A leucine one step from the end of the target chain stands out at this site, with the nanobody's framework and CDR2 gathered around it. The target is the FAD assembly factor SdhE from Permianibacter, possibly just one domain. All structures and binding effects described here come from computation, and none from laboratory measurement.

Target sequence: MYENFATMIEQAEKRRLHYQCRRGMLELDVILLPYFEAMADQLDDAGIRRFAALLEEADPDLYTWLMGYGAPENPELLAAVAAIREFTLR

Starting nanobody: EVQLVESGGGLVQAGGSLGLSCSASGLTVSSALNGWYRQAPGKQREFVARIFLSGGTEYADTVKGRFTISRDNAKNTVYLQMNSLKPEDTAVYYCSSISAYSGKYWGQGTLVTVSS

This is the structural model for those sequences.
């Protein structure tokens, strides 16, 4: 009956996050979209939660952090930014 | 079809300089995250330099102060100026471009050999 209910919720959340990666600012889109498309199925629940929290931040802050001009103070956001930046160096 | 074509590789003596070019077609370099990577024989590919859409740049620690990445939007070309070359810089150099909607592209590579 609810055999795949948790999987359905997980996939719906991933689709929502994928839409949220499209900031309309090319500087962010070239980083966020490739990262999420490559990593969404490899992230654990904590990784997904951290990424979701990061996407709630304002675009100027995301720009500052992802371009390396500063770092968030929040440890959850710091971890998400670090993972994304490490991915872009591969 | 996206193509990235590197050129400018060759043999150079240690302490010398060499300029690499990456000519792009099928994408616009000003709308992509562009970079240079290198792979020495028997080693994993490593990051060298990147240039963001804003024009900001980042470098691997091993090349800082010696290498400069730049971009000519009118020619749709990305460059890597390599100065004070060392034998350790010997590698195949690859340019890369990341497009937001189509993924990451690689060139064919150009060989740089630095002799003592």
């Amino acid at each position: 009956m609810y055999e795949n209910f948790a999987t359905m919720i997980e996939q719906a959340e991933k689709r929502r996050l994928h839409y949220q990666c499209r900031r309309g600012m090319l500087e962010l889109d070239v980083i966020l979209l490739p990262y999420f498309e490559a990593m969404a199925d490899q992230l654990d629940d904590a990784g997904i939660r951290r990424f979701a929290a990061l996407l709630e931040e304002a675009d100027p802050d995301l720009y500052t952090w992802l371009m390396g001009y500063g770092a968030p103070e929040n440890p959850e956001l710091l971890a998400a930014v670090a993972a994304i930046r490490e991915f872009t160096l591969r | 079809e996206v193509q990235l074509v590197e050129s400018g590789g060759g043999l150079v003596q240690a302490g010398g300089s060499l300029g690499l070019s990456c000519s792009a077609s099928g994408l616009t370099v000003s709308s992509a995250l562009n970079g240079w990577y290198r792979q020495a024989p028997g080693k994993q590919r490593e990051f060298v330099a990147r240039i963001f859409l804003s024009g900001g740049t980042e470098y691997a620690d091993t090349v800082k102060g010696r290498f400069t990445i730049s971009r000519d939007n009118a020619k749709n070309t990305v460059y890597l100026q390599m100065n004070s070359l060392k034998p350790e810089d010997t590698a195949v150099y690859y340019c890369s471009s990341i497009s937001a909607y189509s993924g990451k592209y690689w060139g064919q590579g150009t060989l740089v050999t630095v002799s003592s």

Numbering is sequential along each chain and follows no antibody scheme. The leucine is target L89, touched by binder Y37, F47 and R50. Nearby, binder E58 forms a salt bridge with target R85, while CDR2 and CDR3 cover a helical stretch from target L26 to P34. Every replacement is made in the binder, and each mutant is compared with the baseline, the best design so far.

## Mutant 1: K104R

K104R leaves predicted binding about the same. In this CDR3 position, lysine and arginine both donate a hydrogen bond to the backbone of target R90, so little changes. The baseline keeps lysine.

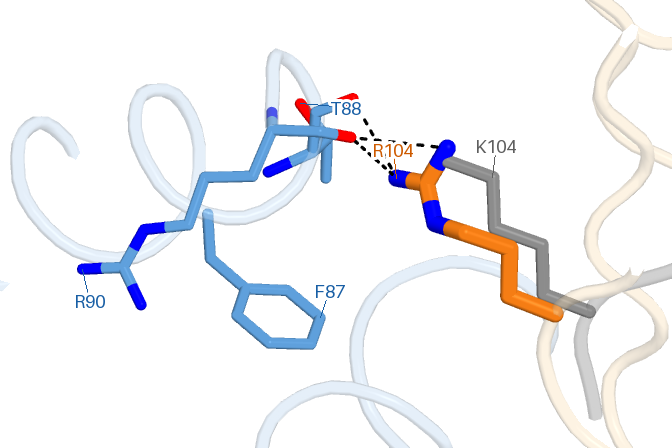
K104R beside target F87, T88 and R90, with the old side chain gray, the new one orange and the target's residues blue. Throughout, dashed lines are the polar contacts of just the one model drawn; the discussion ignores those that don't recur across predictions.

## Mutant 2: S99T

S99T is predicted to strengthen binding. The CDR3 serine only grazes target P34, and threonine grazes V30 as well. Its extra methyl may suit these nonpolar neighbors or steady the loop, though such light contact explains little. T99 enters the baseline.

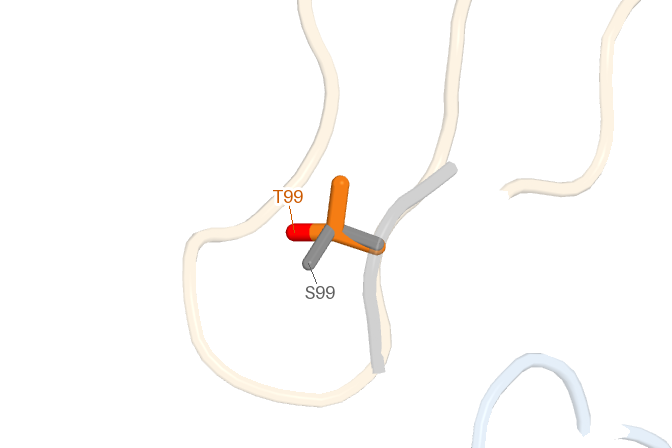
S99T, with no target residue close enough to be drawn.

## Mutant 3: L53K

L53K is expected to hurt badly. The CDR2 leucine rests against target L26, E27 and V30, whereas the lysine mutant has no reliable docked position. Despite the acidic E27, this spot probably wants a hydrocarbon side chain more than a charge. Leucine stays.

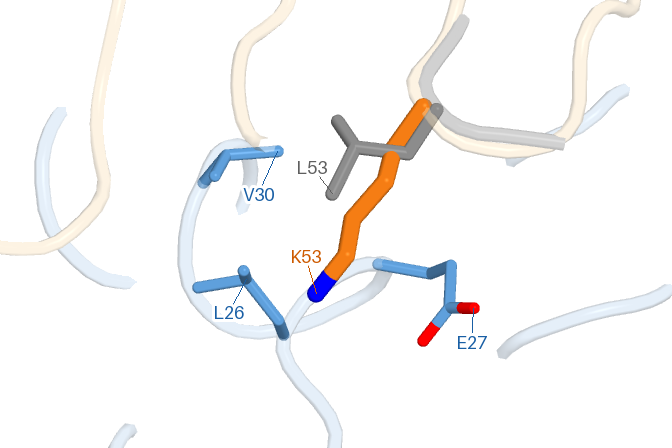
L53K laid onto the earlier design's pose, near target L26, E27 and V30.

## Mutant 4: L53V/K104R

The calculation favors L53V/K104R, which becomes the baseline. Valine covers target L26, E27 and V30 as leucine did, and R104 bonds to the backbone of target T88 as well as R90. Elsewhere, binder L33 gains contact with target T88, while binder Y101 loses its hydrogen bond to target D29. K104R was neutral earlier, which hints at the compact valine, but the two may work together.

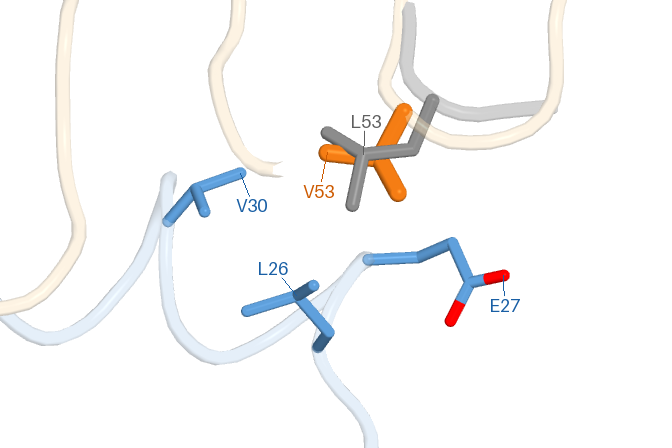
L53V against target L26, E27 and V30.

## Mutant 5: R50G/T99V

R50G/T99V is predicted to weaken binding sharply and is dropped. In CDR2, R50 bonds to target T88 and lies against L89, though close to the like-charged R85. Neither G50 nor V99 holds a steady contact. Binder Y101 regains its bond to target D29, but the L33 contact with target T88 and the R104 bond to target R90 disappear. Uncovering L89 is a plausible cost, although either replacement could be responsible.

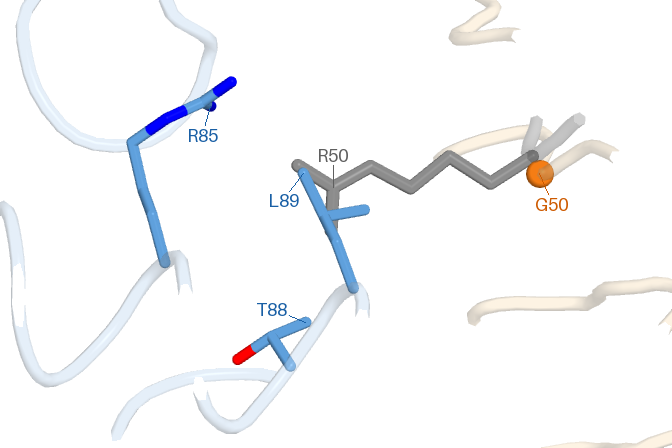
R50G near target R85, T88 and L89.

## Mutant 6: R50E/F52V/Y101S

R50E/F52V/Y101S is strongly disfavored, and no dependable pose emerges. In the baseline, F52 in CDR2 covers target I31 and M67, and Y101 in CDR3 covers target R22 and L33. Glutamate might complement target R85, but it also brings charge beside L89, and two aromatic rings vanish at once. The causes cannot be separated, and none of these replacements is kept.

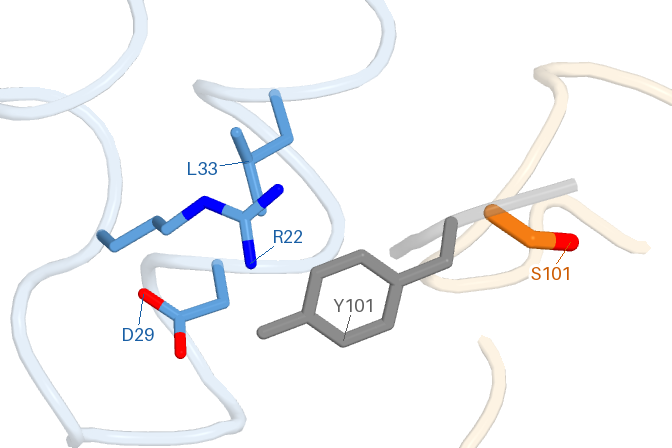
Y101S laid onto the earlier design's pose, near target R22, D29 and L33.

## Mutant 7: R50V

R50V is expected to help and joins the baseline. Valine gives up the hydrogen bond to target T88 but keeps the contact with L89 and removes a positive charge near R85. Nonpolar packing without repulsion seems to be worth more than that bond. Binder L33 also reaches target I31, and R104 trades its backbone bond to target R90 for one to F87.

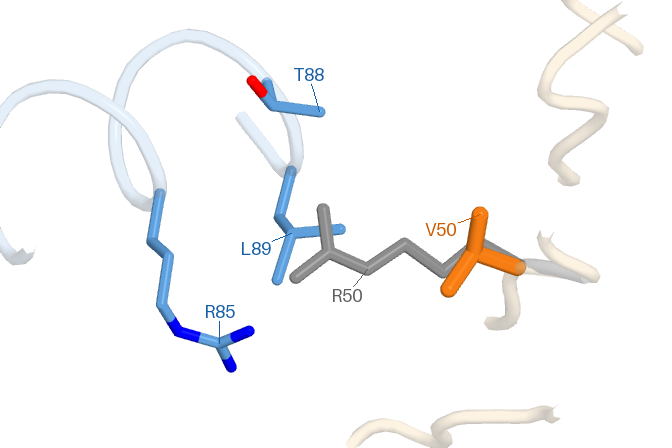
R50V beside target R85, T88 and L89.

## Mutant 8: I98L

I98L makes no appreciable difference to predicted binding. Both isomers sit against target P34 from CDR3, suggesting that branching matters little here. The baseline is unchanged.

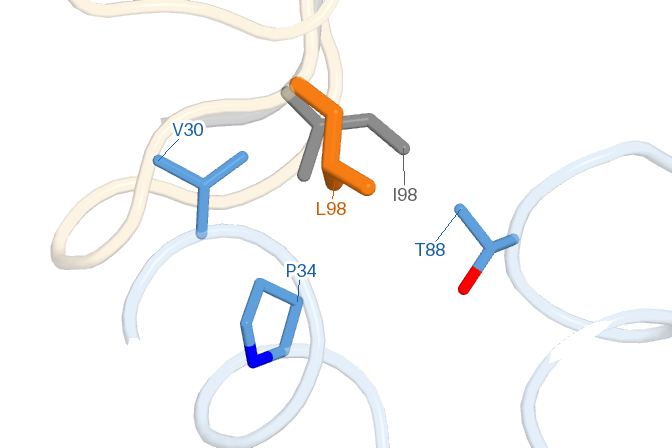
I98L near target V30, P34 and T88.

## Mutant 9: F52L

F52L is predicted to weaken binding greatly. Phenylalanine spans target I31 and M67, while leucine reaches only M67. Being hydrophobic is apparently not enough, and bridging the two may take a broad, flat ring. F52 is retained.

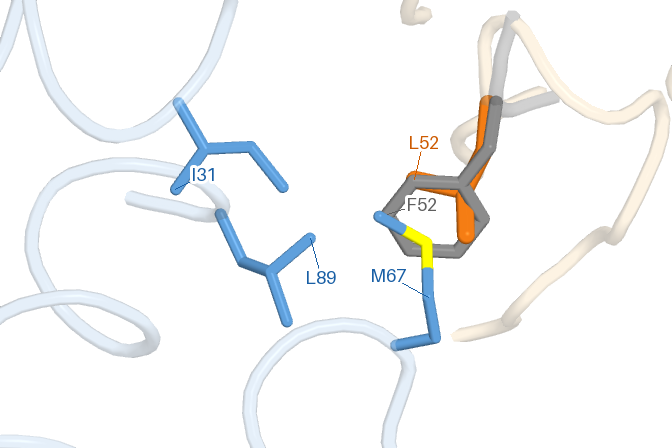
F52L among target I31, M67 and L89.

## Mutant 10: S31F/R104H

The calculation heavily disfavors S31F/R104H, so the baseline stands. In CDR1, phenylalanine turns a glancing contact with target L26 and V30 into packing on L26, and binder S54 picks up target Y63. Histidine, however, loses arginine's bonds to the backbone of target F87 and T88. Its shorter reach may be the problem, but the bulk of F31 could also contribute.

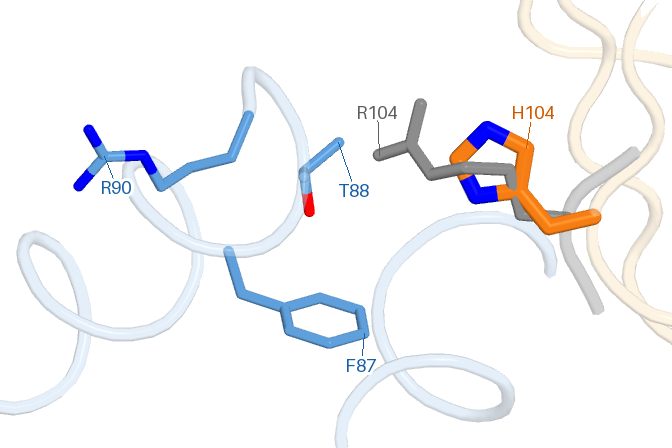
R104H near target F87, T88 and R90.

## Mutant 11: V29I/F52Y/I98Q

V29I/F52Y/I98Q is predicted to strengthen binding, and all three are carried forward. Position 29 in CDR1 has no steady target contact before or after. Y52 preserves the ring across target I31 and M67, and the polar Q98 still lies against target P34. New hydrogen bonds join binder S54 to target Y63 and binder R104 to the backbone of target R90. A subtle shift in fit may explain the gain, which cannot be assigned to any one replacement.

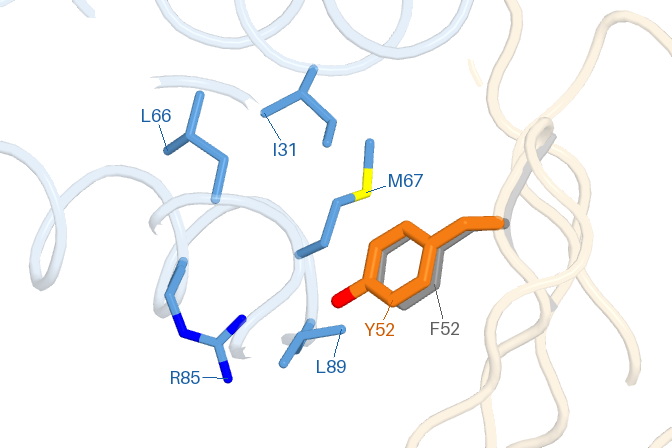
F52Y among target I31, L66, M67, R85 and L89.

## Mutant 12: Y52R/S54I

Y52R/S54I is expected to hurt severely and is discarded. The complex has no trustworthy pose. Arginine replaces the ring on target I31 and M67 with a flexible, charged chain, while isoleucine removes the CDR2 hydroxyl that bonds to target Y63. Either change could unsettle the loop.

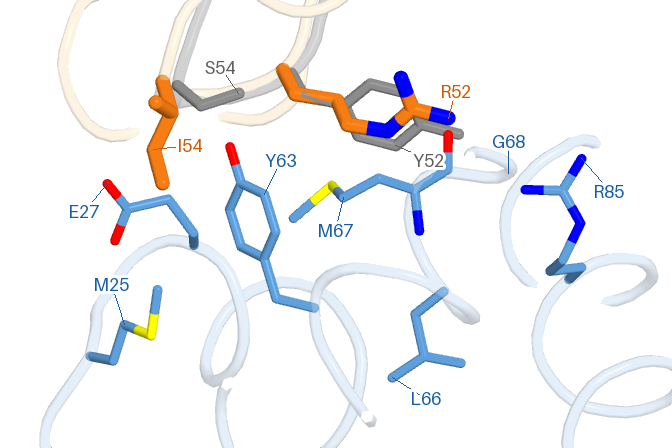
Y52R/S54I laid onto the earlier design's pose, near target residues including Y63, M67 and R85.

## Mutant 13: A100R

A100R brings a large drop in predicted binding. The CDR3 alanine fits against target D29 and V30. Arginine keeps both, reaches L26 and forms a salt bridge with D29, so the contacts do not explain the result. Crowding, or the cost of shielding a charge from water, may outweigh the gains. Alanine remains.

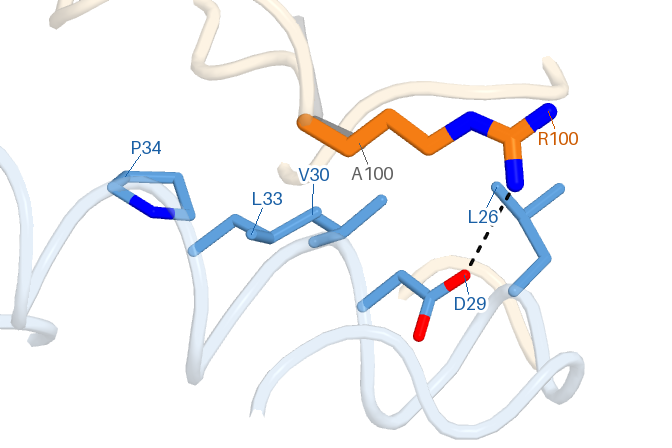
A100R beside target L26, D29, V30, L33 and P34.

## Mutant 14: Y52F/R104G

Y52F/R104G is strongly disfavored and is not kept. The model cannot place this binder with confidence. Phenylalanine covered target I31 and M67 in earlier baselines, so suspicion falls more on glycine, which removes the side chain bonded to the backbone of target T88 and R90. The pair does not prove this.

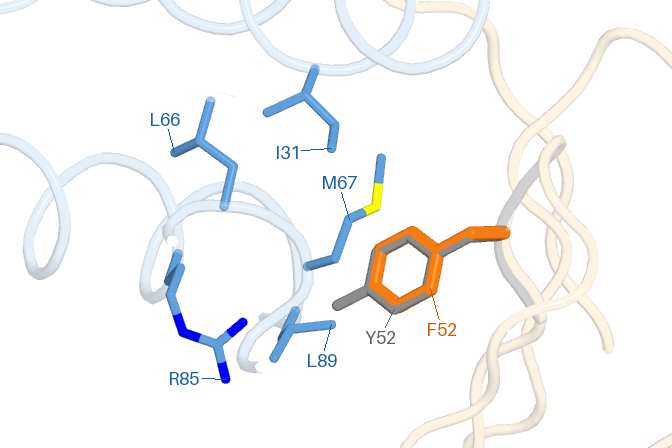
Y52F laid onto the earlier design's pose, near target I31, L66, M67, R85 and L89.

## Mutant 15: V50W

V50W is predicted to weaken binding substantially. Tryptophan bonds to the backbone of target T88 but loses valine's packing on L89. Binder Y37 shifts its backbone bond from target L89 to T88, while binder E58 meets target L89 and Q98 bonds to the backbone of target V30. The large ring probably distorts a snug fit, and valine stays.

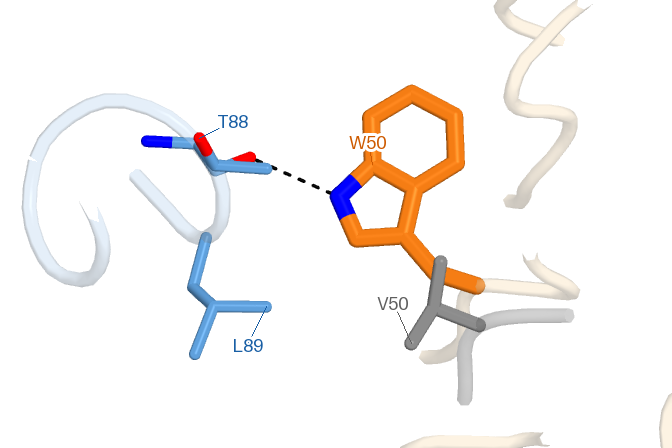
V50W near target T88 and L89.

## Mutant 16: L33M

L33M is roughly neutral in the calculation. This CDR1 position swaps contact with target I31 for T88, and binder R104 loses its bond to the backbone of target T88. The changes may offset each other, and the baseline keeps leucine.

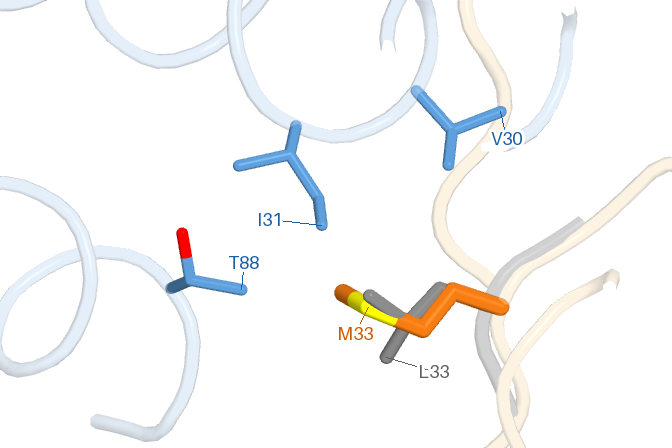
L33M near target V30, I31 and T88.

## What the target wants

The best design is mutant 11, carrying V29I/R50V/F52Y/L53V/I98Q/S99T/K104R. It is predicted to bind far better than the starting nanobody, with a confidently modelled interface.

Final nanobody: EVQLVESGGGLVQAGGSLGLSCSASGLTISSALNGWYRQAPGKQREFVAVIYVSGGTEYADTVKGRFTISRDNAKNTVYLQMNSLKPEDTAVYYCSSQTAYSGRYWGQGTLVTVSS

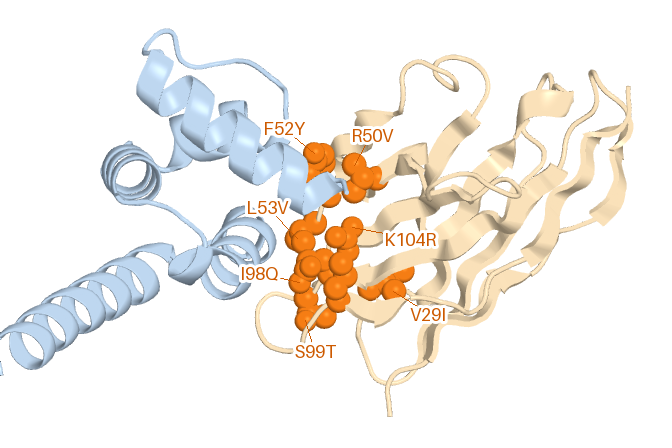
The final complex, with the target pale blue, the binder pale orange and the side chains that differ from the start as orange spheres.

The predictions favor enclosing target L89 with binder Y37, F47 and a compact, nonpolar V50. They favor an aromatic ring at binder 52 across target I31 and M67, an aliphatic residue at 53 against target L26, E27 and V30, and a small one at 100 against target D29 and V30. Threonine is preferred to serine at 99.

Around this core, a long hydrogen-bond donor at binder 104 appears to suit the backbone at the target's end. Binder S54 bonds to target Y63, E58 pairs with target R85, and Y101 covers target L33, though none is tested alone. Binder positions 33 and 98 tolerate some variation.

The calculations argue against tryptophan at binder 50, leucine at 52, lysine at 53 and arginine at 100. Mutants that shorten 104 also fare poorly, always alongside another replacement. Here, a well-fitting side chain seems to count for more than an extra hydrogen bond or salt bridge.